Side-chain preferences of a nanobody directed at a lysozyme inhibitor

The surface covered by the nanobody on its target, a lysozyme inhibitor from Acetobacteraceae, consisted mostly of loops, with smaller contributions from strand and helix. It combined small nonpolar side chains with several aspartates. All structures and effects on binding described here were computed, and none was tested experimentally.

Target sequence: MKKLPFLALALCLATPAFAQSTQTTADLVNTVKYRHAYQTMTELPDWVTKAAAVSAPAETLKQNGKTYLTGHLCKPHDCGDHQLDVVFSEDGKATWGLLSRRYGKTLYQLPLGEPNAETLAVLTASYHKNNPDDPAK

Starting nanobody sequence: EVQLVESGGGLVQPGRSLTLSCAASGFTIDVYDMGWYRQAPGKQRELVAAIKYDYPSYADSVKGRFTISRDNAKNSIYLQMNSLRPEDTALYYCARGRDLYGLERVTVWGQGTQVTVSS

Modelled complex:
């Protein structure tokens, strides 16, 4: 009695709706079906990447006895809800950012360029300086 | 107290010009979206022009005829209105907000100044 071939084959063939259920996330995002949508999801818009934005004059901020060169940008026609704060290194080799999106009363913020805790505090101070009318929460 | 005070409205003939002024007190205008709305009788209040930093924007109906400007030293904004038409007749409001692309986003209103364009 050959039970192994029938049992294994019948179980494998009984679940066509679960094809590719063992694919990893990396496998899925590299398929033709998802690659473009995934890449689009990871991209930042041109007002961020090219600074094609409403742009404040550059300013200096003092934090913990140090002076930082800062910038503030926002999305044309939607500045209240889409903003970017920037810190520029003195030697010009790095910039750090804080991308802010407000959705209703909730503020979502994404650090850019891996700012350390001190740089993130400067970015946060720049956000608050530019948003005195910010909703509570 | 935070206030916006408009001035410069009046009665003018079609094709003429007016300059509206808005003086802000109780805050500095430099980080706000500042601008002008207008409301004609029987119509909803509509955005005319806004300015943030050095970036102006205009409603399509006024592009090329109106110019918004600001003077941070005088804590004021201005609306230069050229080639005025009867359809520009409205109560003009100065506004402050996080941005001005929606009435719900305005945080401070002025009292308004009347502009009437008629023969």
């Amino acid at each position: 009695m050959k039970k192994l071939p029938f049992l294994a084959l019948a179980l494998c063939l009984a679940t066509p709706a679960f094809a590719q259920s063992t694919q990893t996330t990396a496998d899925l995002v590299n398929t033709v079906k998802y690659r473009h949508a995934y890449q689009t999801m990871t991209e930042l818009p041109d007002w961020v990447t090219k600074a094609a934005a409403v742009s404040a004059p550059a300013e200096t901020l003092k934090q913990n006895g140090k002076t930082y060169l800062t910038g503030h940008l926002c999305k044309p026609h939607d500045c209240g809800d889409h903003q970017l704060d920037v810190v520029f290194s003195e030697d010009g080799k790095a910039t750090w950012g804080l991308l802010s999106r407000r959705y209703g009363k909730t503020l979502y913020q994404l650090p850019l360029g891996e700012p350390n805790a001190e740089t993130l505090a400067v970015l946060t101070a720049s956000y608050h300086k530019n948003n005195p009318d910010d909703p509570a929460k | 107290e935070v206030q916006l005070v408009e001035s410069g409205g009046g009665l003018v003939q079609p094709g003429r010009s007016l300059t509206l002024s808005c003086a802000a007190s109780g805050f500095t205008i430099d980080v706000y979206d500042m601008g002008w709305y207008r409301q004609a009788p029987g119509k909803q209040r509509e955005l005319v022009a806004a300015i943030k930093y050095d970036y102006p924007s205009y409603a399509d109906s006024v592009k090329g005829r109106f110019t918004i400007s600001r003077d941070n030293a005088k804590n004021s904004i201005y609306l230069q209105m050229n080639s005025l038409r009867p359809e520009d007749t409205a109560l003009y409001y100065c506004a402050r907000g996080r941005d001005l692309y929606g009435l719900e986003r305005v945080t401070v209103w002025g009292q308004g100044t009347q502009v009437t364009v008629s023969s």

Residues were numbered sequentially along each chain, without an antibody scheme. Each design carried one swap in the binder and was compared with its parent, the best design up to that point.

Y53F, in CDR2, was predicted to be unfavorable for binding. The tyrosine had rested against target V54, S55, A56 and H72 and formed a hydrogen bond to N130. Phenylalanine kept the ring without the hydroxyl, so loss of that bond was a plausible cause, although the variant could not be placed reliably.

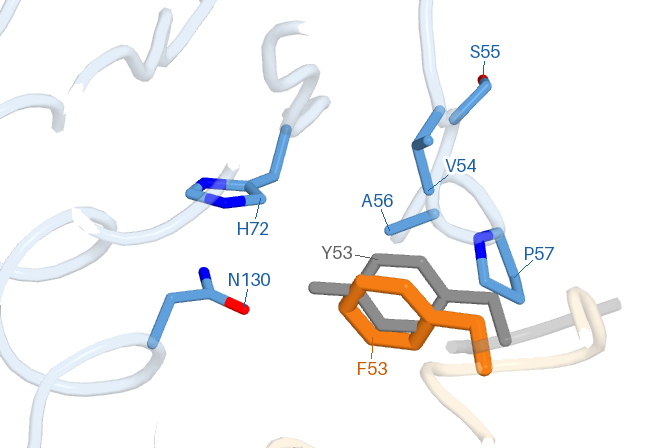
Y53F near target V54, S55, A56 and N130, with the old side chain in gray, the new in orange and target residues in blue. Dashes in these pictures mark polar contacts in a single prediction; the discussion ignores those that don't recur across predictions.

With T107H introduced in CDR3, the predicted affinity fell. Threonine had touched target D133 and formed a hydrogen bond with it. The variant's binding geometry was uncertain, but a rigid imidazole may have been poorly shaped to reach that carboxylate.

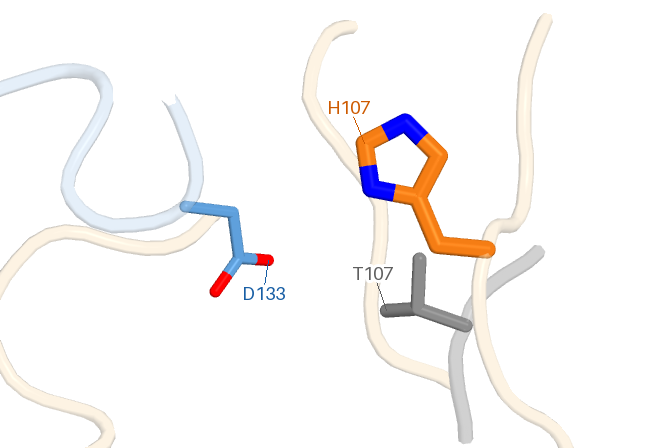
T107H beside target D133.

The binder bearing K52F, in CDR2, underperformed the parent in the predictions. Lysine had lain against target V54, C74 and C79 without forming a salt bridge. No dependable complex emerged, though the result suggested that this nonpolar patch accommodated a slender, flexible chain better than a ring.

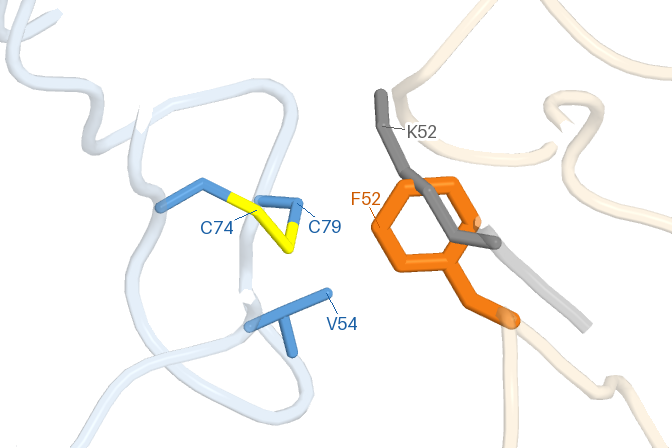
K52F with target V54, C74 and C79.

T107Q was computed to be favorable, and this design became the parent. Glutamine kept the hydrogen bond to target D133 without threonine's close packing. Binder R98 gained a salt bridge to D133, and binder D99 came against target D78. In exchange, binder Y32 and R96 lost their contacts with D133, and R98 its bond to the backbone of target G80. A flexible amide may have suited this arrangement better than threonine or histidine.

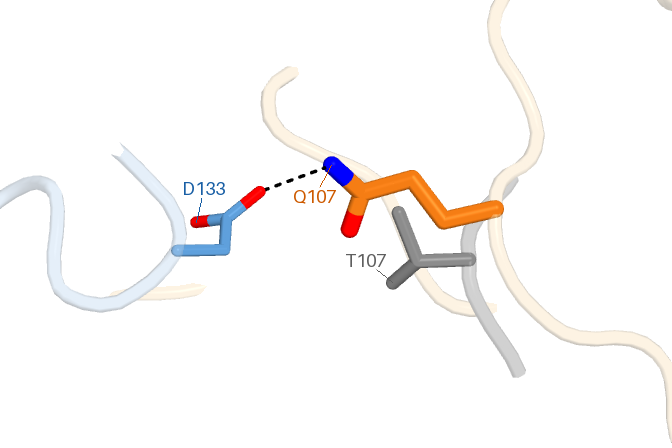
T107Q beside target D133.

With D99G introduced in CDR3, the modeled affinity dropped sharply. Despite lying against the like-charged target D78, the aspartate had formed hydrogen bonds to the backbone of target C79 and G80. Glycine, for which no reliable placement was found, probably removed this anchor and loosened the loop.

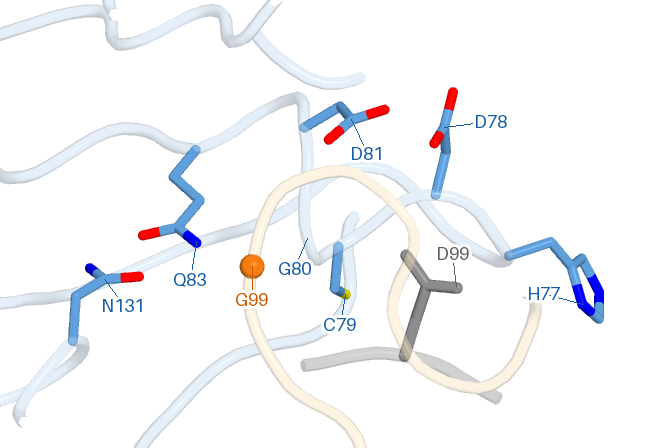
D99G overlaid on the parent's pose, near target D78, C79 and G80.

The K52Y design was predicted to perform far below the parent. Lysine's contacts with target V54, C74 and C79 gave way to an uncertain binding mode. As with phenylalanine, an aromatic ring may have been too broad for the space.

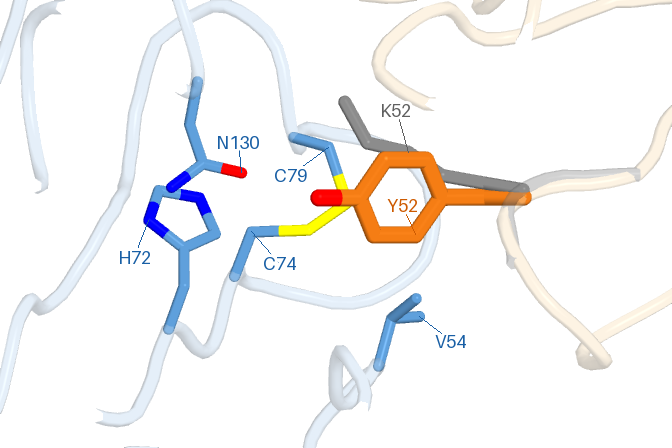
K52Y overlaid on the parent's pose, near target V54, C74 and C79.

Y32F, in CDR1, was strongly unfavorable in the calculations. In the parent, tyrosine had only leaned on target P132, which phenylalanine should also have been able to do. The contacts therefore did not explain the loss, and the variant's position remained unresolved.

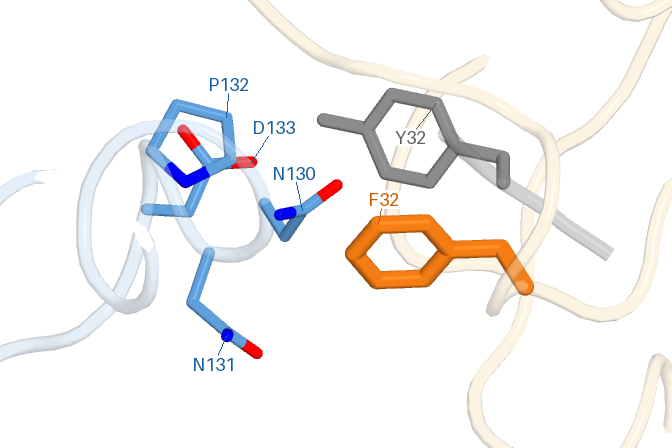
Y32F with target N131, P132 and D133.

With V31T introduced in CDR1, the expected affinity fell steeply. Valine had sat against target N130 and P132. Threonine offered a similar shape with a hydroxyl in place of a methyl group, so the cost may have come from burying a polar group, although no trustworthy model showed this.

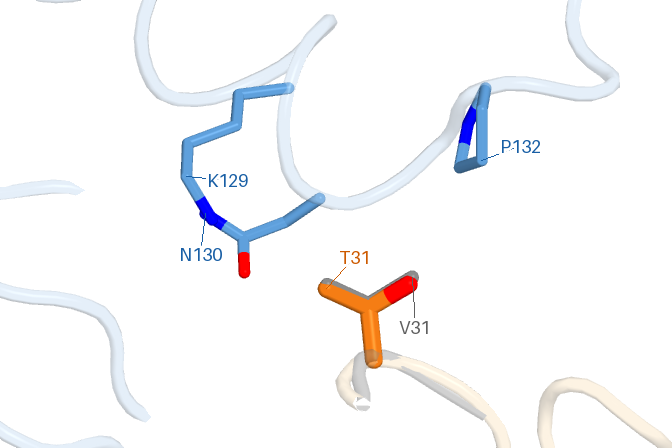
V31T overlaid on the parent's pose, near target K129, N130 and P132.

The binder bearing R105Y, in CDR3, fell far short of the parent in predicted binding. Arginine had formed a salt bridge with target D81. The variant could not be positioned with confidence, but a neutral tyrosine could not have preserved that charge pair.

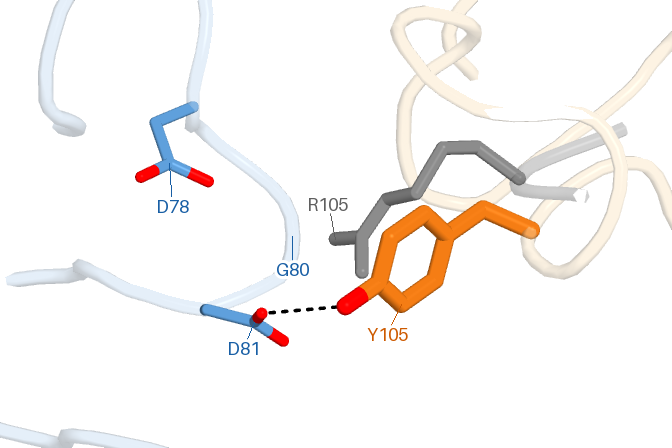
R105Y with target D78, G80 and D81.

Y53M was predicted to be highly unfavorable. Tyrosine had covered target V54, S55 and A56 while bonding to N130, whereas methionine yielded no convincing complex. Together with Y53F, this suggested that nonpolar bulk alone was insufficient here.

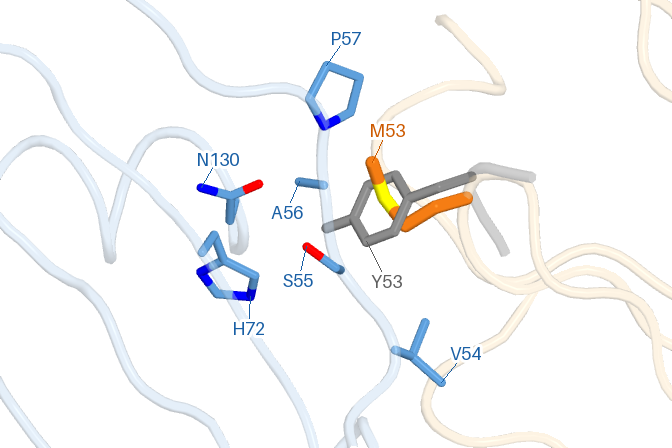
Y53M overlaid on the parent's pose, near target V54, S55, A56 and N130.

With R105D introduced, the computed affinity declined greatly. The swap replaced the positive partner of target D81 with a carboxylate likely to repel it. Although the new geometry was undetermined, both swaps at this position were consistent with a need for positive charge.

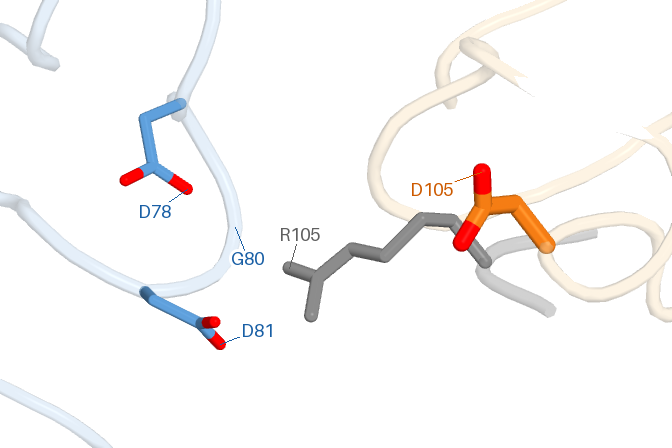
R105D with target D78, G80 and D81.

The binder bearing E104D, in CDR3, outperformed the parent in the predictions, and the swap was carried forward alongside T107Q. Neither acid made a persistent contact with the target, but binder R96 regained its salt bridge to target D133. The shorter side chain may have acted indirectly, by adjusting how the loop sat.

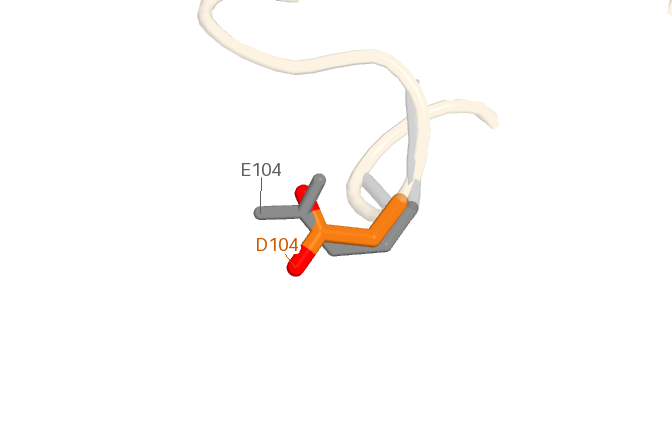
E104D, with no target residue close enough to be drawn.

R98W, in CDR3, was computed to be very unfavorable. Arginine had touched target G80 and paired with D133, despite the nearby positive charge of target R102. Tryptophan left the binding mode unclear, and its bulk and lack of charge presumably outweighed any relief of repulsion.

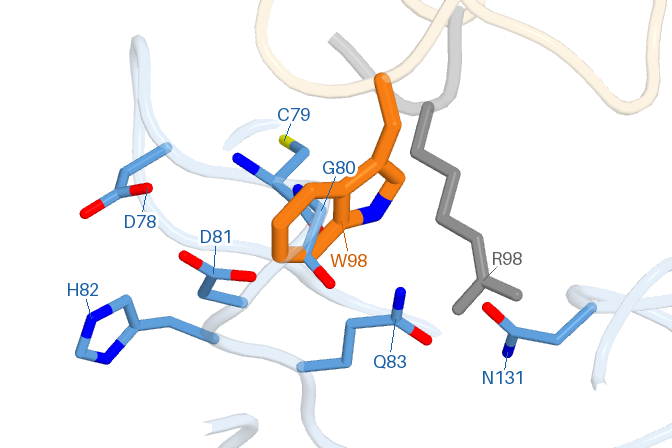
R98W overlaid on the parent's pose, near target C79, G80 and D81.

With Y55K introduced in CDR2, the predicted affinity fell substantially. The tyrosine had lain over target V54 and S55. Lysine gave no well-defined complex, perhaps because a narrow, charged chain could not replace the ring's broad face.

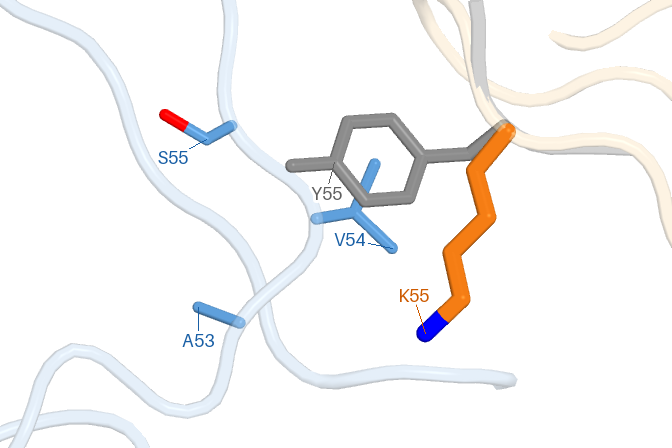
Y55K overlaid on the parent's pose, near target A53, V54 and S55.

The design bearing Y101N, in CDR3, underperformed the parent in modeled binding. Tyrosine had rested on target H77, whereas asparagine formed hydrogen bonds to the H77 backbone and to target D78. Meanwhile, binder D99 lost its bond to the backbone of target C79, and binder R105 lost a salt bridge to D78. The new bonds apparently did not repay the lost packing and the disturbance to neighboring contacts.

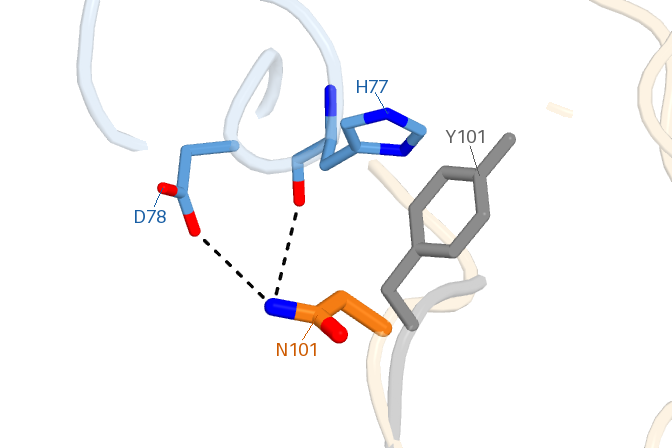
Y101N with target H77 and D78.

D33E, in CDR1, was predicted to be favorable and joined T107Q and E104D in the parent. Neither aspartate nor the longer glutamate engaged the target consistently, so the contacts offered no explanation for the gain.

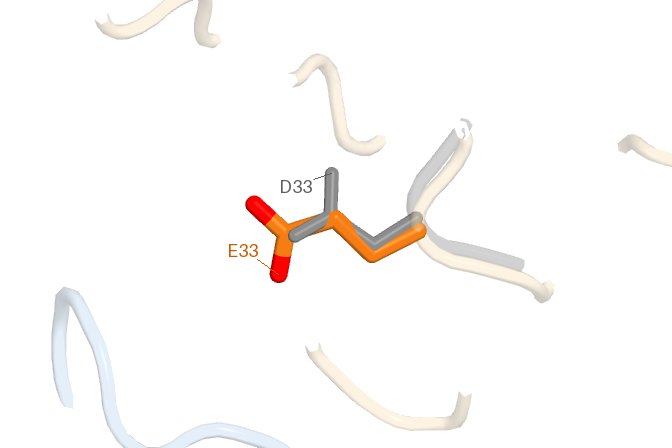
D33E, with no target residue close enough to be drawn.

With K52D introduced, the expected affinity dropped far below the parent's. Aspartate reversed the charge and removed most of the aliphatic chain available to meet target V54, C74 and C79. Without a reliable structure for the variant, the two effects could not be separated.

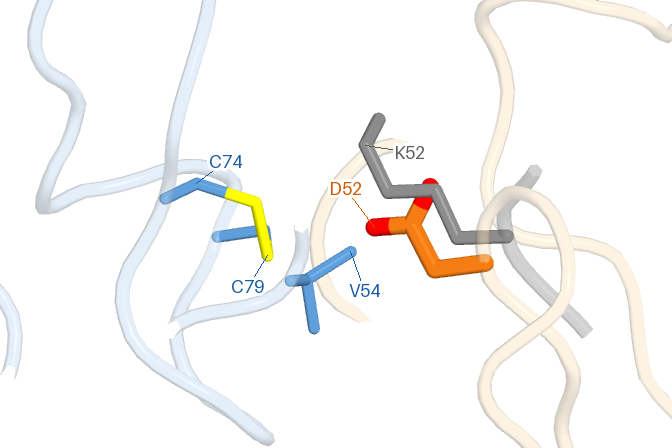
K52D with target V54, C74 and C79.

The binder bearing Y53K was predicted to perform far worse than the parent. Tyrosine's packing along target V54, S55 and A56 and its bond to N130 had no clear counterpart, since the variant's placement was uncertain. Lysine could donate hydrogen bonds, but probably lacked the shape to serve both roles.

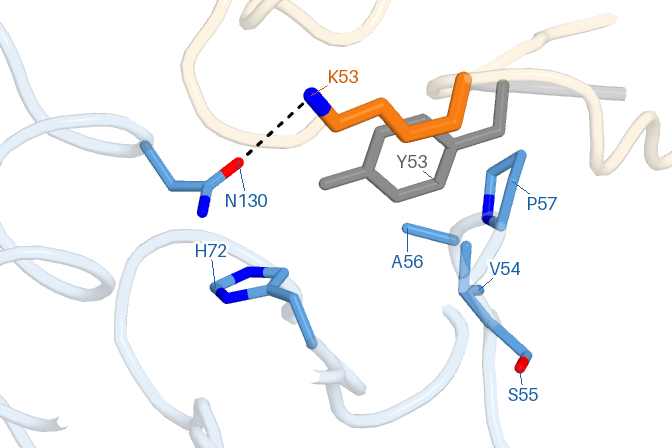
Y53K with target V54, S55, A56 and N130.

The best design overall was D33E/E104D/T107Q. It ranked far above the starting nanobody in predicted binding, and its interface was modeled with moderate confidence.

Final nanobody sequence: EVQLVESGGGLVQPGRSLTLSCAASGFTIDVYEMGWYRQAPGKQRELVAAIKYDYPSYADSVKGRFTISRDNAKNSIYLQMNSLRPEDTALYYCARGRDLYGLDRVQVWGQGTQVTVSS

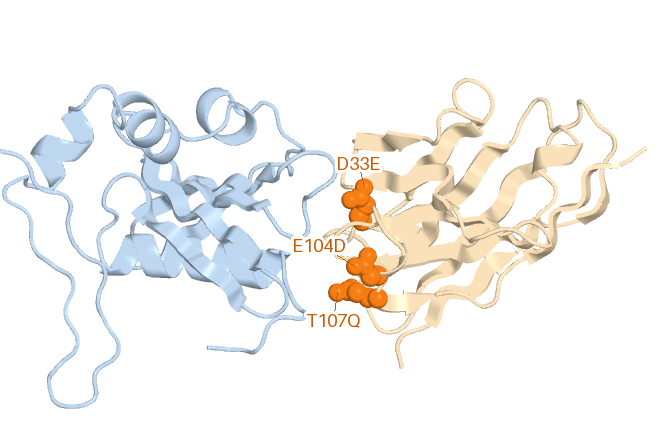
The final complex, with the target in pale blue, the binder in pale orange and the side chains changed by D33E/E104D/T107Q as orange spheres.

Taken together, the predictions favored a binder that packed against the target through CDR1 and CDR2 and met its acidic loops through CDR3. Around target V54, they preferred the long, slender K52 and tyrosines at binder positions 53 and 55, with Y53 also bonding to target N130. Against target P132, they preferred the nonpolar V31 and a tyrosine at position 32, which in the final model also formed a hydrogen bond to target D133.

In CDR3, the favored design paired arginines with the target's aspartates: R96 with D133, R98 with D134, and R105 with D78 and D81, although position 96 was never varied. Binder D99 held the target backbone at C79 and G80, Y101 supplied a ring against target H77, and Q107 offered a flexible hydrogen-bonding partner to target D133. The predictions disfavored rings or an acid at position 52, a polar replacement for V31, histidine at 107, and removal of the contacting tyrosines, D99, R98 or R105. The predicted gains came from modest swaps that kept a side chain's polarity or charge while changing its length, including two at positions with no steady contact with the target.